# Designing a minibinder against 7,8-dihydroneopterin aldolase

The target is 7,8-dihydroneopterin aldolase from Ligilactobacillus: MYQIELKKMKFHSHIGVHPEEKMVGQDLEIDLRVQLNIAPNLQDKLSDYISYAKFYSIIRDIVATSRDDLIETVAKKITTSIKNKYPKQIAWVEVCVKKKTLPIDGIMESANVILKE

The starting design is a helical minibinder of 92 residues: GEGELAELRRQLKKLIGRYARVLKEPMNELRREPGVDPDEVNRLDKGFDDLLKQVDKAKNRREARRLMDAARMSTRRIIKLLKEMEERRRNQ

The two are predicted to dock like this:
Amino acid sequence: MYQIELKKMKFHSHIGVHPEEKMVGQDLEIDLRVQLNIAPNLQDKLSDYISYAKFYSIIRDIVATSRDDLIETVAKKITTSIKNKYPKQIAWVEVCVKKKTLPIDGIMESANVILKE
Amino acid sequence: GEGELAELRRQLKKLIGRYARVLKEPMNELRREPGVDPDEVNRLDKGFDDLLKQVDKAKNRREARRLMDAARMSTRRIIKLLKEMEERRRNQ
Repeated sequence: MYQIELKKMKFHSHIGVHPEEKMVGQDLEIDLRVQLNIAPNLQDKLSDYISYAKFYSIIRDIVATSRDDLIETVAKKITTSIKNKYPKQIAWVEVCVKKKTLPIDGIMESANVILKE
Repeated sequence: GEGELAELRRQLKKLIGRYARVLKEPMNELRREPGVDPDEVNRLDKGFDDLLKQVDKAKNRREARRLMDAARMSTRRIIKLLKEMEERRRNQ
């Protein structure tokens, strides 16, 4: 059994409750970790692989089209879509959606949602 | 500290700059709209340039917050004008 991990994926998103977040957008950073039920094989065949590029594409498309208010909703969409794509091969998906804050808005670097399903 | 303020100025300049760039064509469209006051749009447009100049001079977090709040308020006004324009077109 093995894991696939995509770290520090950067996107421009229009997620948020405020009008300027929806119109202008903001930077979003996503980490993904996927636990597989299958072992790597020695056949070295692309057709047998669960491609990490597919995970990136699913996340990219969700972020690009989302106008959700909450990053929790985006996290749920990501885990749901990835599990639905490979329902037999995936044991669990963990996603961390990071909304970076400006120091002027608070004393924290970012607000993160971590969802594991 | 001084490093934190410099980083804050850099991040703020990037964000306000993004607002100005993304909103440039929407503001041009508003200037062409018959029911919109073009002088208001020009003041909003110039306001982003003025805010960017002020970011370089921000002395503390409180001043930086004021500049960002002003950018947010100007952006919200532009969005309101765009929604009113869209509503007028939809009702014609």

The site on the target includes a short helix (Pro19 to Val24), strand residues His12, Gln26 and Asp27, and a long loop (Lys100 to Glu109). The binder meets it with helices 1 and 3. All structures and binding outcomes here come from computer prediction, not measurement.

Every edit is in the binder. Each variant is built on and compared with the baseline, the best design up to that point.

## Around the target's short helix and long loop

What does L23I/P26K do, given that binder Leu23 and Pro26 both rest against target Met23?

The pair is predicted to be neutral, so the baseline stands. Ile23 only grazes Met23 and Lys26 finds no lasting partner, while binder Leu82 comes to touch Met23, perhaps compensating.

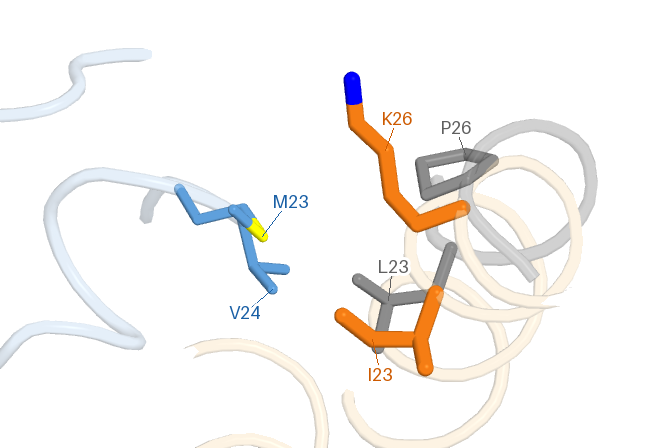
L23I/P26K near target Met23 and Val24, with old side chains gray, new ones orange and target residues blue. Each close-up shows one of several predicted models, with close polar atoms joined by dashes; the text counts only contacts that most of the models share.

How does R65L/R72H/T75L fare? Binder Arg65 lies against target Ile104 and hydrogen-bonds to its backbone, Arg72 touches target Glu20 and forms a salt bridge with Asp105, and Thr75 also touches Glu20.

The calculation strongly disfavors this variant, and it yields no reliable bound structure. Losing two arginines beside an acidic surface is a plausible cause, but the edits cannot be separated.

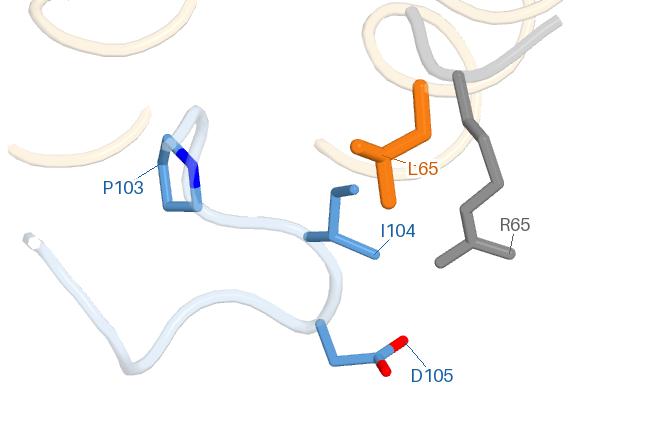
R65L beside target Pro103, Ile104 and Asp105.

What happens with L15R/R76N/I79L? Binder Leu15 contacts target Leu102, Arg76 touches Pro19 and pairs with Glu20, and Ile79 sits against Pro19 and Met23.

Together they are predicted to diminish binding, and the binder's placement becomes uncertain. Asparagine cannot keep the salt bridge, which may matter, although either other edit could contribute.

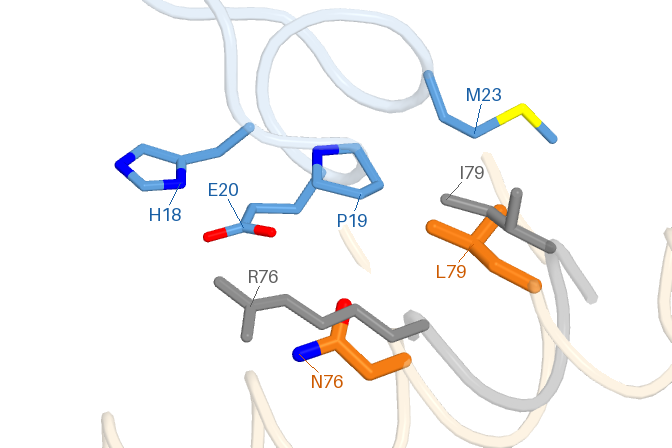
I79L and R76N with target His18, Pro19, Glu20 and Met23.

## The target's strands and neighboring loops

What follows from L15Q/R65Q, which replaces the binder leucine touching target Leu102 and the arginine bonded to the backbone of target Ile104?

This pair is predicted to boost binding and becomes the baseline. Gln15 hydrogen-bonds to the backbone of target Gly25 and lies against Gln26. Gln65 still touches Ile104 but lacks the hydrogen bond, and binder Arg72 loses its bridge to target Asp105. An amide able to reach exposed backbone may explain the gain, though neither edit is tested alone.

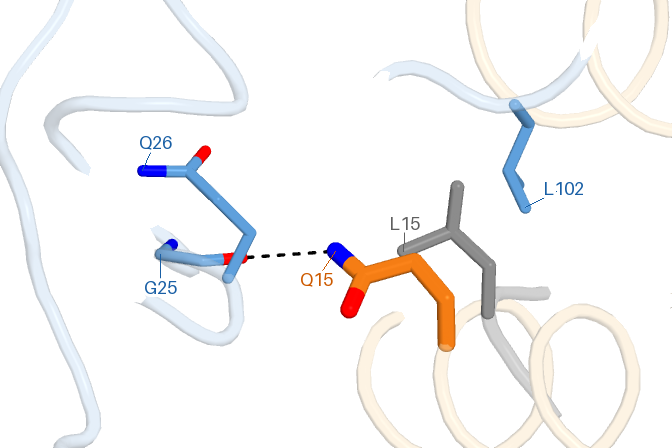
L15Q among target Gly25, Gln26 and Leu102.

Binder Arg18 lies across target His12 and Val24 and forms a salt bridge with Asp27. How does R18K compare?

It is predicted to be deleterious. Lys18 still touches His12 and Val24, even hydrogen-bonding to His12, but the salt bridge disappears, as do binder Gln15's contacts with target Gly25 and Gln26. Arginine's longer reach and broad guanidinium group probably suit this spot better.

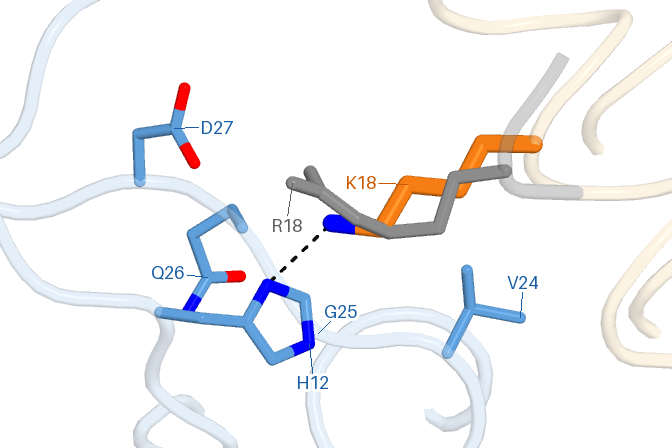
R18K with target His12, Val24, Gly25, Gln26 and Asp27.

What is the effect of R61Q, where binder Arg61 now rests against target Pro103?

The prediction is essentially unchanged, and Arg61 stays. Gln61 merely brushes target Ile107, while binder Arg72 gains contacts with target Thr101 and Pro103. In this arrangement, the charge at 61 seems to add little.

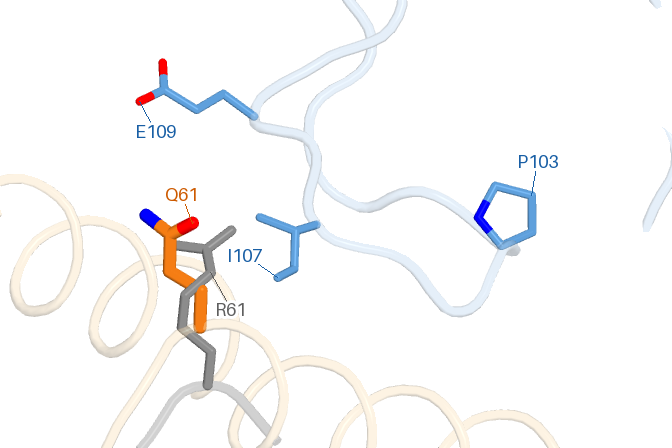
R61Q near target Pro103, Ile107 and Glu109.

Where does Q11D/Q15S/Y19L lead? Binder Gln11 skims target Leu102, Gln15 engages Gly25 and Gln26, and Tyr19 covers Glu20 and Val24.

A large loss of binding is predicted, with no dependable model of the complex. Serine may be too short to reach Gly25, and leucine lacks tyrosine's broad ring, but the individual effects are unknown.

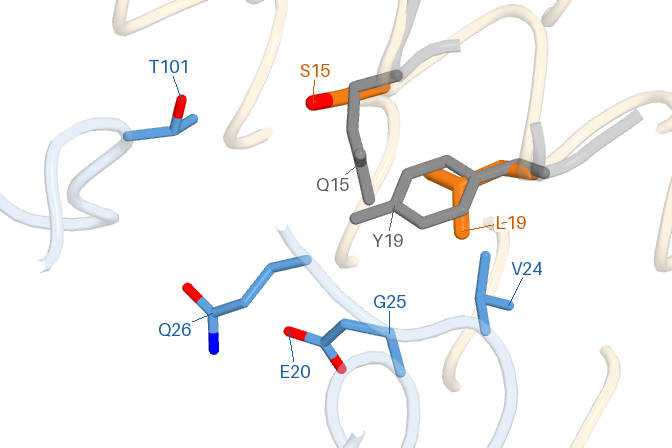
Y19L and Q15S with target Glu20, Val24, Gly25, Gln26 and Thr101.

## Along the target's long loop

How does the calculation treat L8T/Q15T/Q65D, when binder Leu8 touches target Pro103, Gln15 engages Gly25 and Gln26, and Gln65 touches Ile104?

The variant is disfavored. Thr8 and Asp65 keep only faint contact with their partners, and Thr15 has no persistent one. All three side chains are shorter than before, so lost reach is a likely explanation.

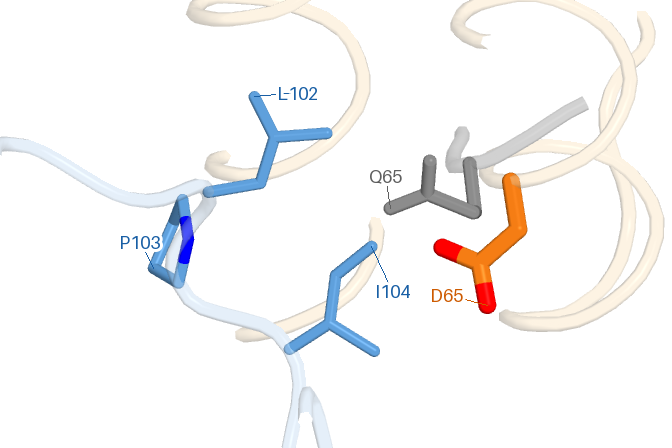
Q65D beside target Leu102, Pro103 and Ile104.

What about Q11I/D69L/K80Q? Binder Gln11 only skims target Leu102, and neither Asp69 nor Lys80 has a steady partner on the target.

The combination is predicted to be beneficial and is carried forward. Ile11 contacts target Lys100, Leu69 settles against Pro103, Ile104 and Asp105, and Gln80 remains unengaged. Binder Arg62 also reaches target Ile107. Replacing an acid with a nonpolar group beside this partly hydrophobic, acidic loop plausibly helps, though the credit belongs to the set.

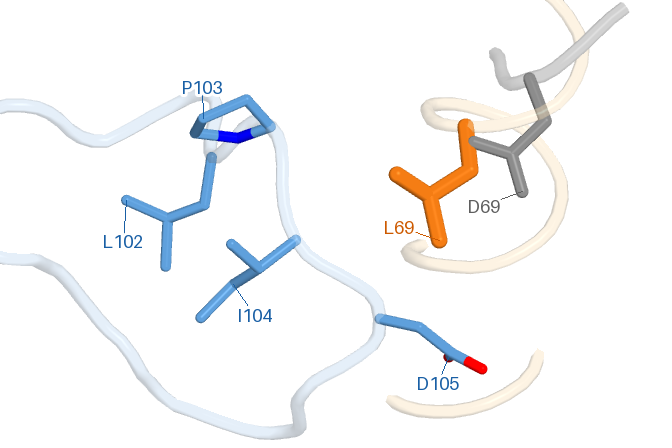
D69L with target Leu102, Pro103, Ile104 and Asp105.

Binder Met68 now touches target Thr101, next to Leu69 on target Pro103 to Asp105. What does M68H/L69W bring?

The calculation favors it, making it the new baseline. His68 and Trp69 keep their predecessors' partners. Binder Gln65 shifts its hydrogen bonding from the backbone of target Leu102 and Ile104 to that of Met108, and Arg72 reaches target Glu21. The wide indole ring may cover the loop more fully than leucine.

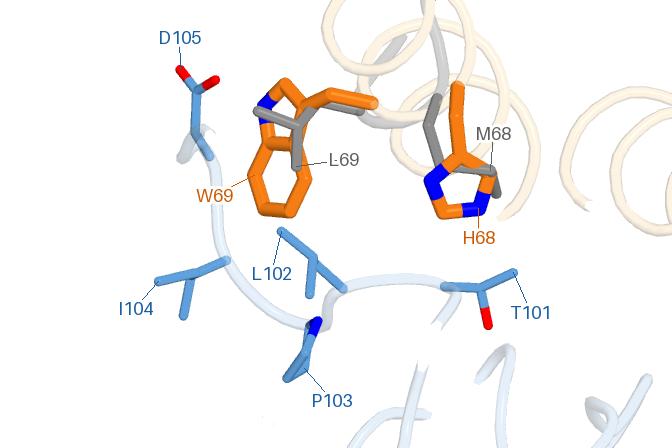
L69W and M68H along target Thr101 to Asp105.

With His68 kept, what does W69L do to the binder position covering target Pro103, Ile104 and Asp105?

The reversal is predicted to diminish binding. Leu69 now makes no lasting contact, and binder Arg61 and Gln65 both lose touch with target Met108. Leucine did reach the loop alongside Met68, so the advantage of tryptophan is established only with His68 present.

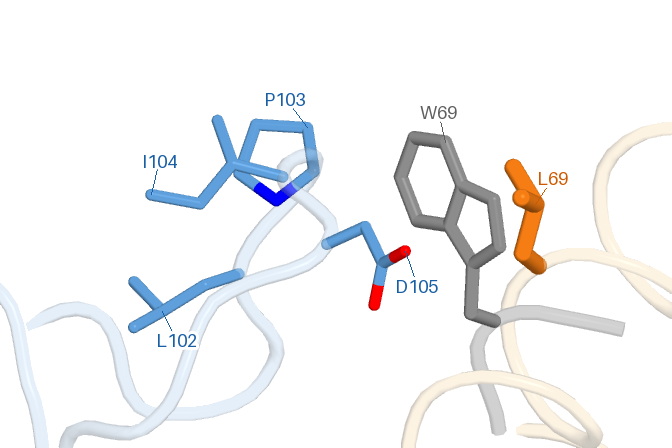
W69L beside target Leu102 to Asp105.

And W69D, which puts the original aspartate in place of that same loop-covering ring?

This edit is predicted to be deleterious. Asp69 has no steady partner, and binder Arg61 and Arg62 lose contacts with target Ile107 to Glu109. Aspartate offers little nonpolar surface and may also be repelled by target Asp105.

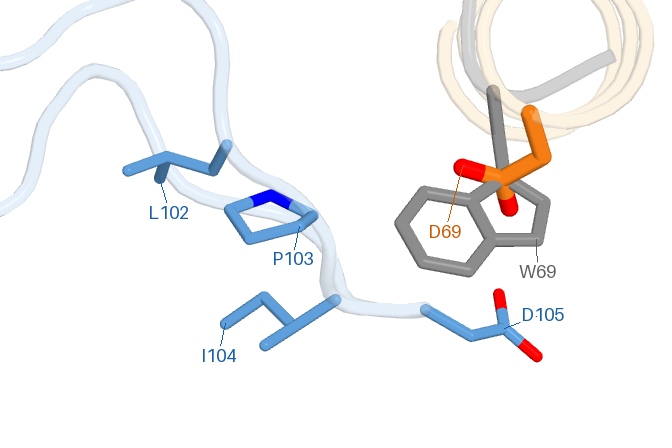
W69D beside target Leu102 to Asp105.

## Facing target Glu20

Binder Thr75 sits against target Glu20. What is the result of T75A?

It is predicted to boost binding and joins the baseline. Ala75 hardly meets Glu20, binder Leu23 gains contact with target Val24, and binder Arg76 loses its nonpolar contact with Glu20 while keeping the salt bridge. These changes do not clearly explain the gain. Alanine may relieve crowding or stabilize the helix.

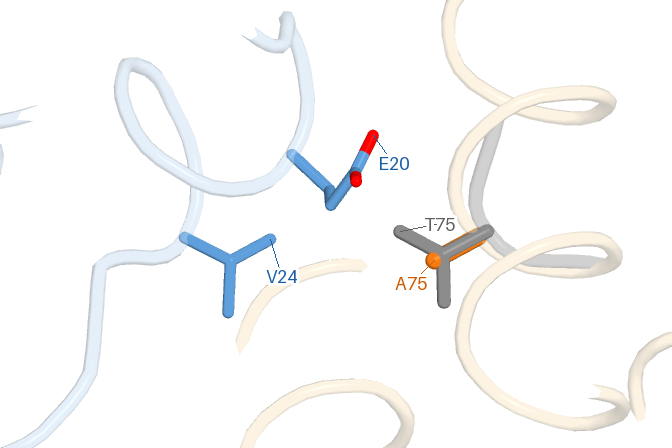
T75A near target Glu20 and Val24.

How does Y19H/R76D perform? Binder Tyr19 covers target Glu20 and Val24, while Arg76 touches His18 and Pro19 and pairs with Glu20.

The pair is strongly disfavored by the calculation, which cannot place the binder with confidence. Aspartate would turn attraction to Glu20 into repulsion, and histidine's smaller, more polar ring may cover Val24 less well. Either or both could be responsible.

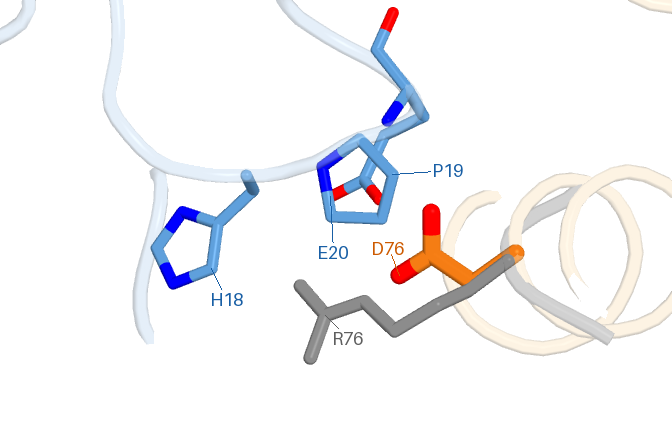
R76D, with the variant laid onto the earlier design's pose, near target His18, Pro19 and Glu20.

## Target Pro103 to Glu109

Binder Arg61 now lies against target Ile107 and Glu109 and hydrogen-bonds to the backbone of Met108. What does R61K do?

Weaker binding is predicted. Lys61 only brushes Ile107, and binder Trp69 loses contact with target Pro103. Charge alone seems insufficient. The neutral result for R61Q came before Arg61 had these partners, suggesting that its value depends on its surroundings.

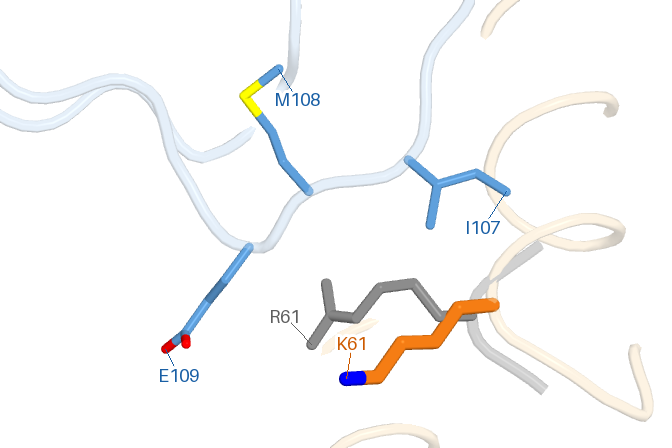
R61K with target Ile107, Met108 and Glu109.

What comes of W69N, an uncharged amide replacing the ring over target Pro103, Ile104 and Asp105?

The calculation disfavors it. Asn69 makes only glancing contact with Asp105, and binder Arg72 loses its salt bridge to target Glu21 and its hydrogen bond to the backbone of Leu102. Since leucine, aspartate and asparagine all fall short, ring size probably matters beyond simply avoiding a negative charge.

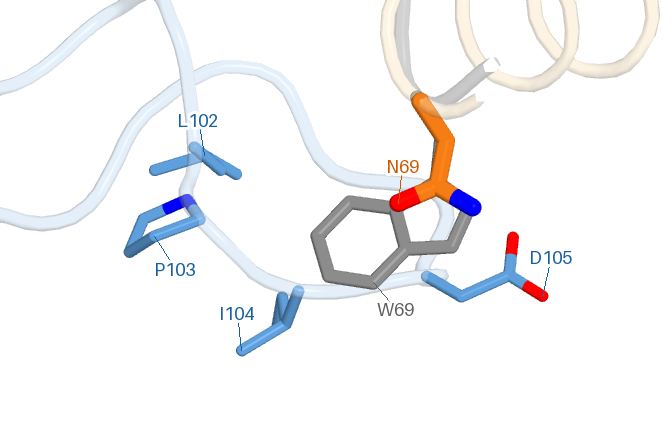
W69N beside target Leu102 to Asp105.

## The whole interface

The best design carries Q11I/L15Q/R65Q/M68H/D69W/T75A/K80Q. It is predicted to bind far better than the starting design, with a confidently modelled interface.

Its sequence is: GEGELAELRRILKKQIGRYARVLKEPMNELRREPGVDPDEVNRLDKGFDDLLKQVDKAKNRREAQRLHWAARMSARRIIQLLKEMEERRRNQ

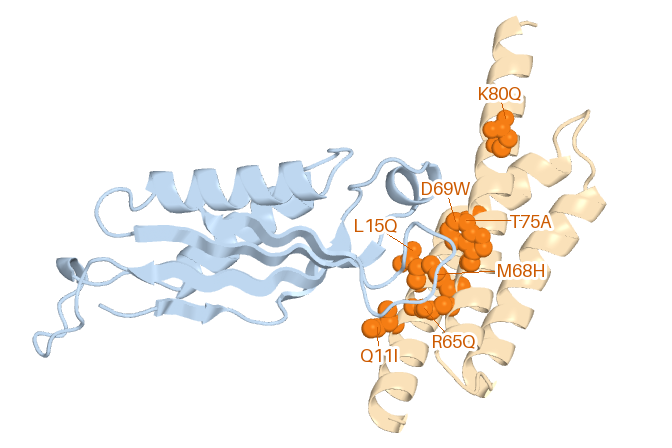
The final complex, with the target pale blue, the binder pale orange and side chains that differ from the start as orange spheres.

On binder helix 1, the predictions favor arginine over lysine at 18, where it joins Lys14 in pairing with target Asp27. The favored design also has Gln15 reaching the backbone of target Gly25, and Tyr19, Val22 and Leu23 covering target Val24. Variants that shorten the side chain at 15 or replace Tyr19 fare poorly, although always alongside other edits.

On helix 3, the predictions favor a large aromatic ring at 69 over target Pro103 to Asp105, with Arg61 and Gln65 hydrogen-bonding to the backbone of target Met108. Binder Arg72 and Arg76 supply positive charge for the target's Glu20 and Glu21 patch, small Ala75 is preferred to threonine, and nonpolar Ile79 and Leu82 meet target Met23.

The calculations argue against lysine at 18 or 61, smaller side chains at 69, and combinations that remove the arginines facing target Glu20 or bring aspartate close to the target's acidic residues.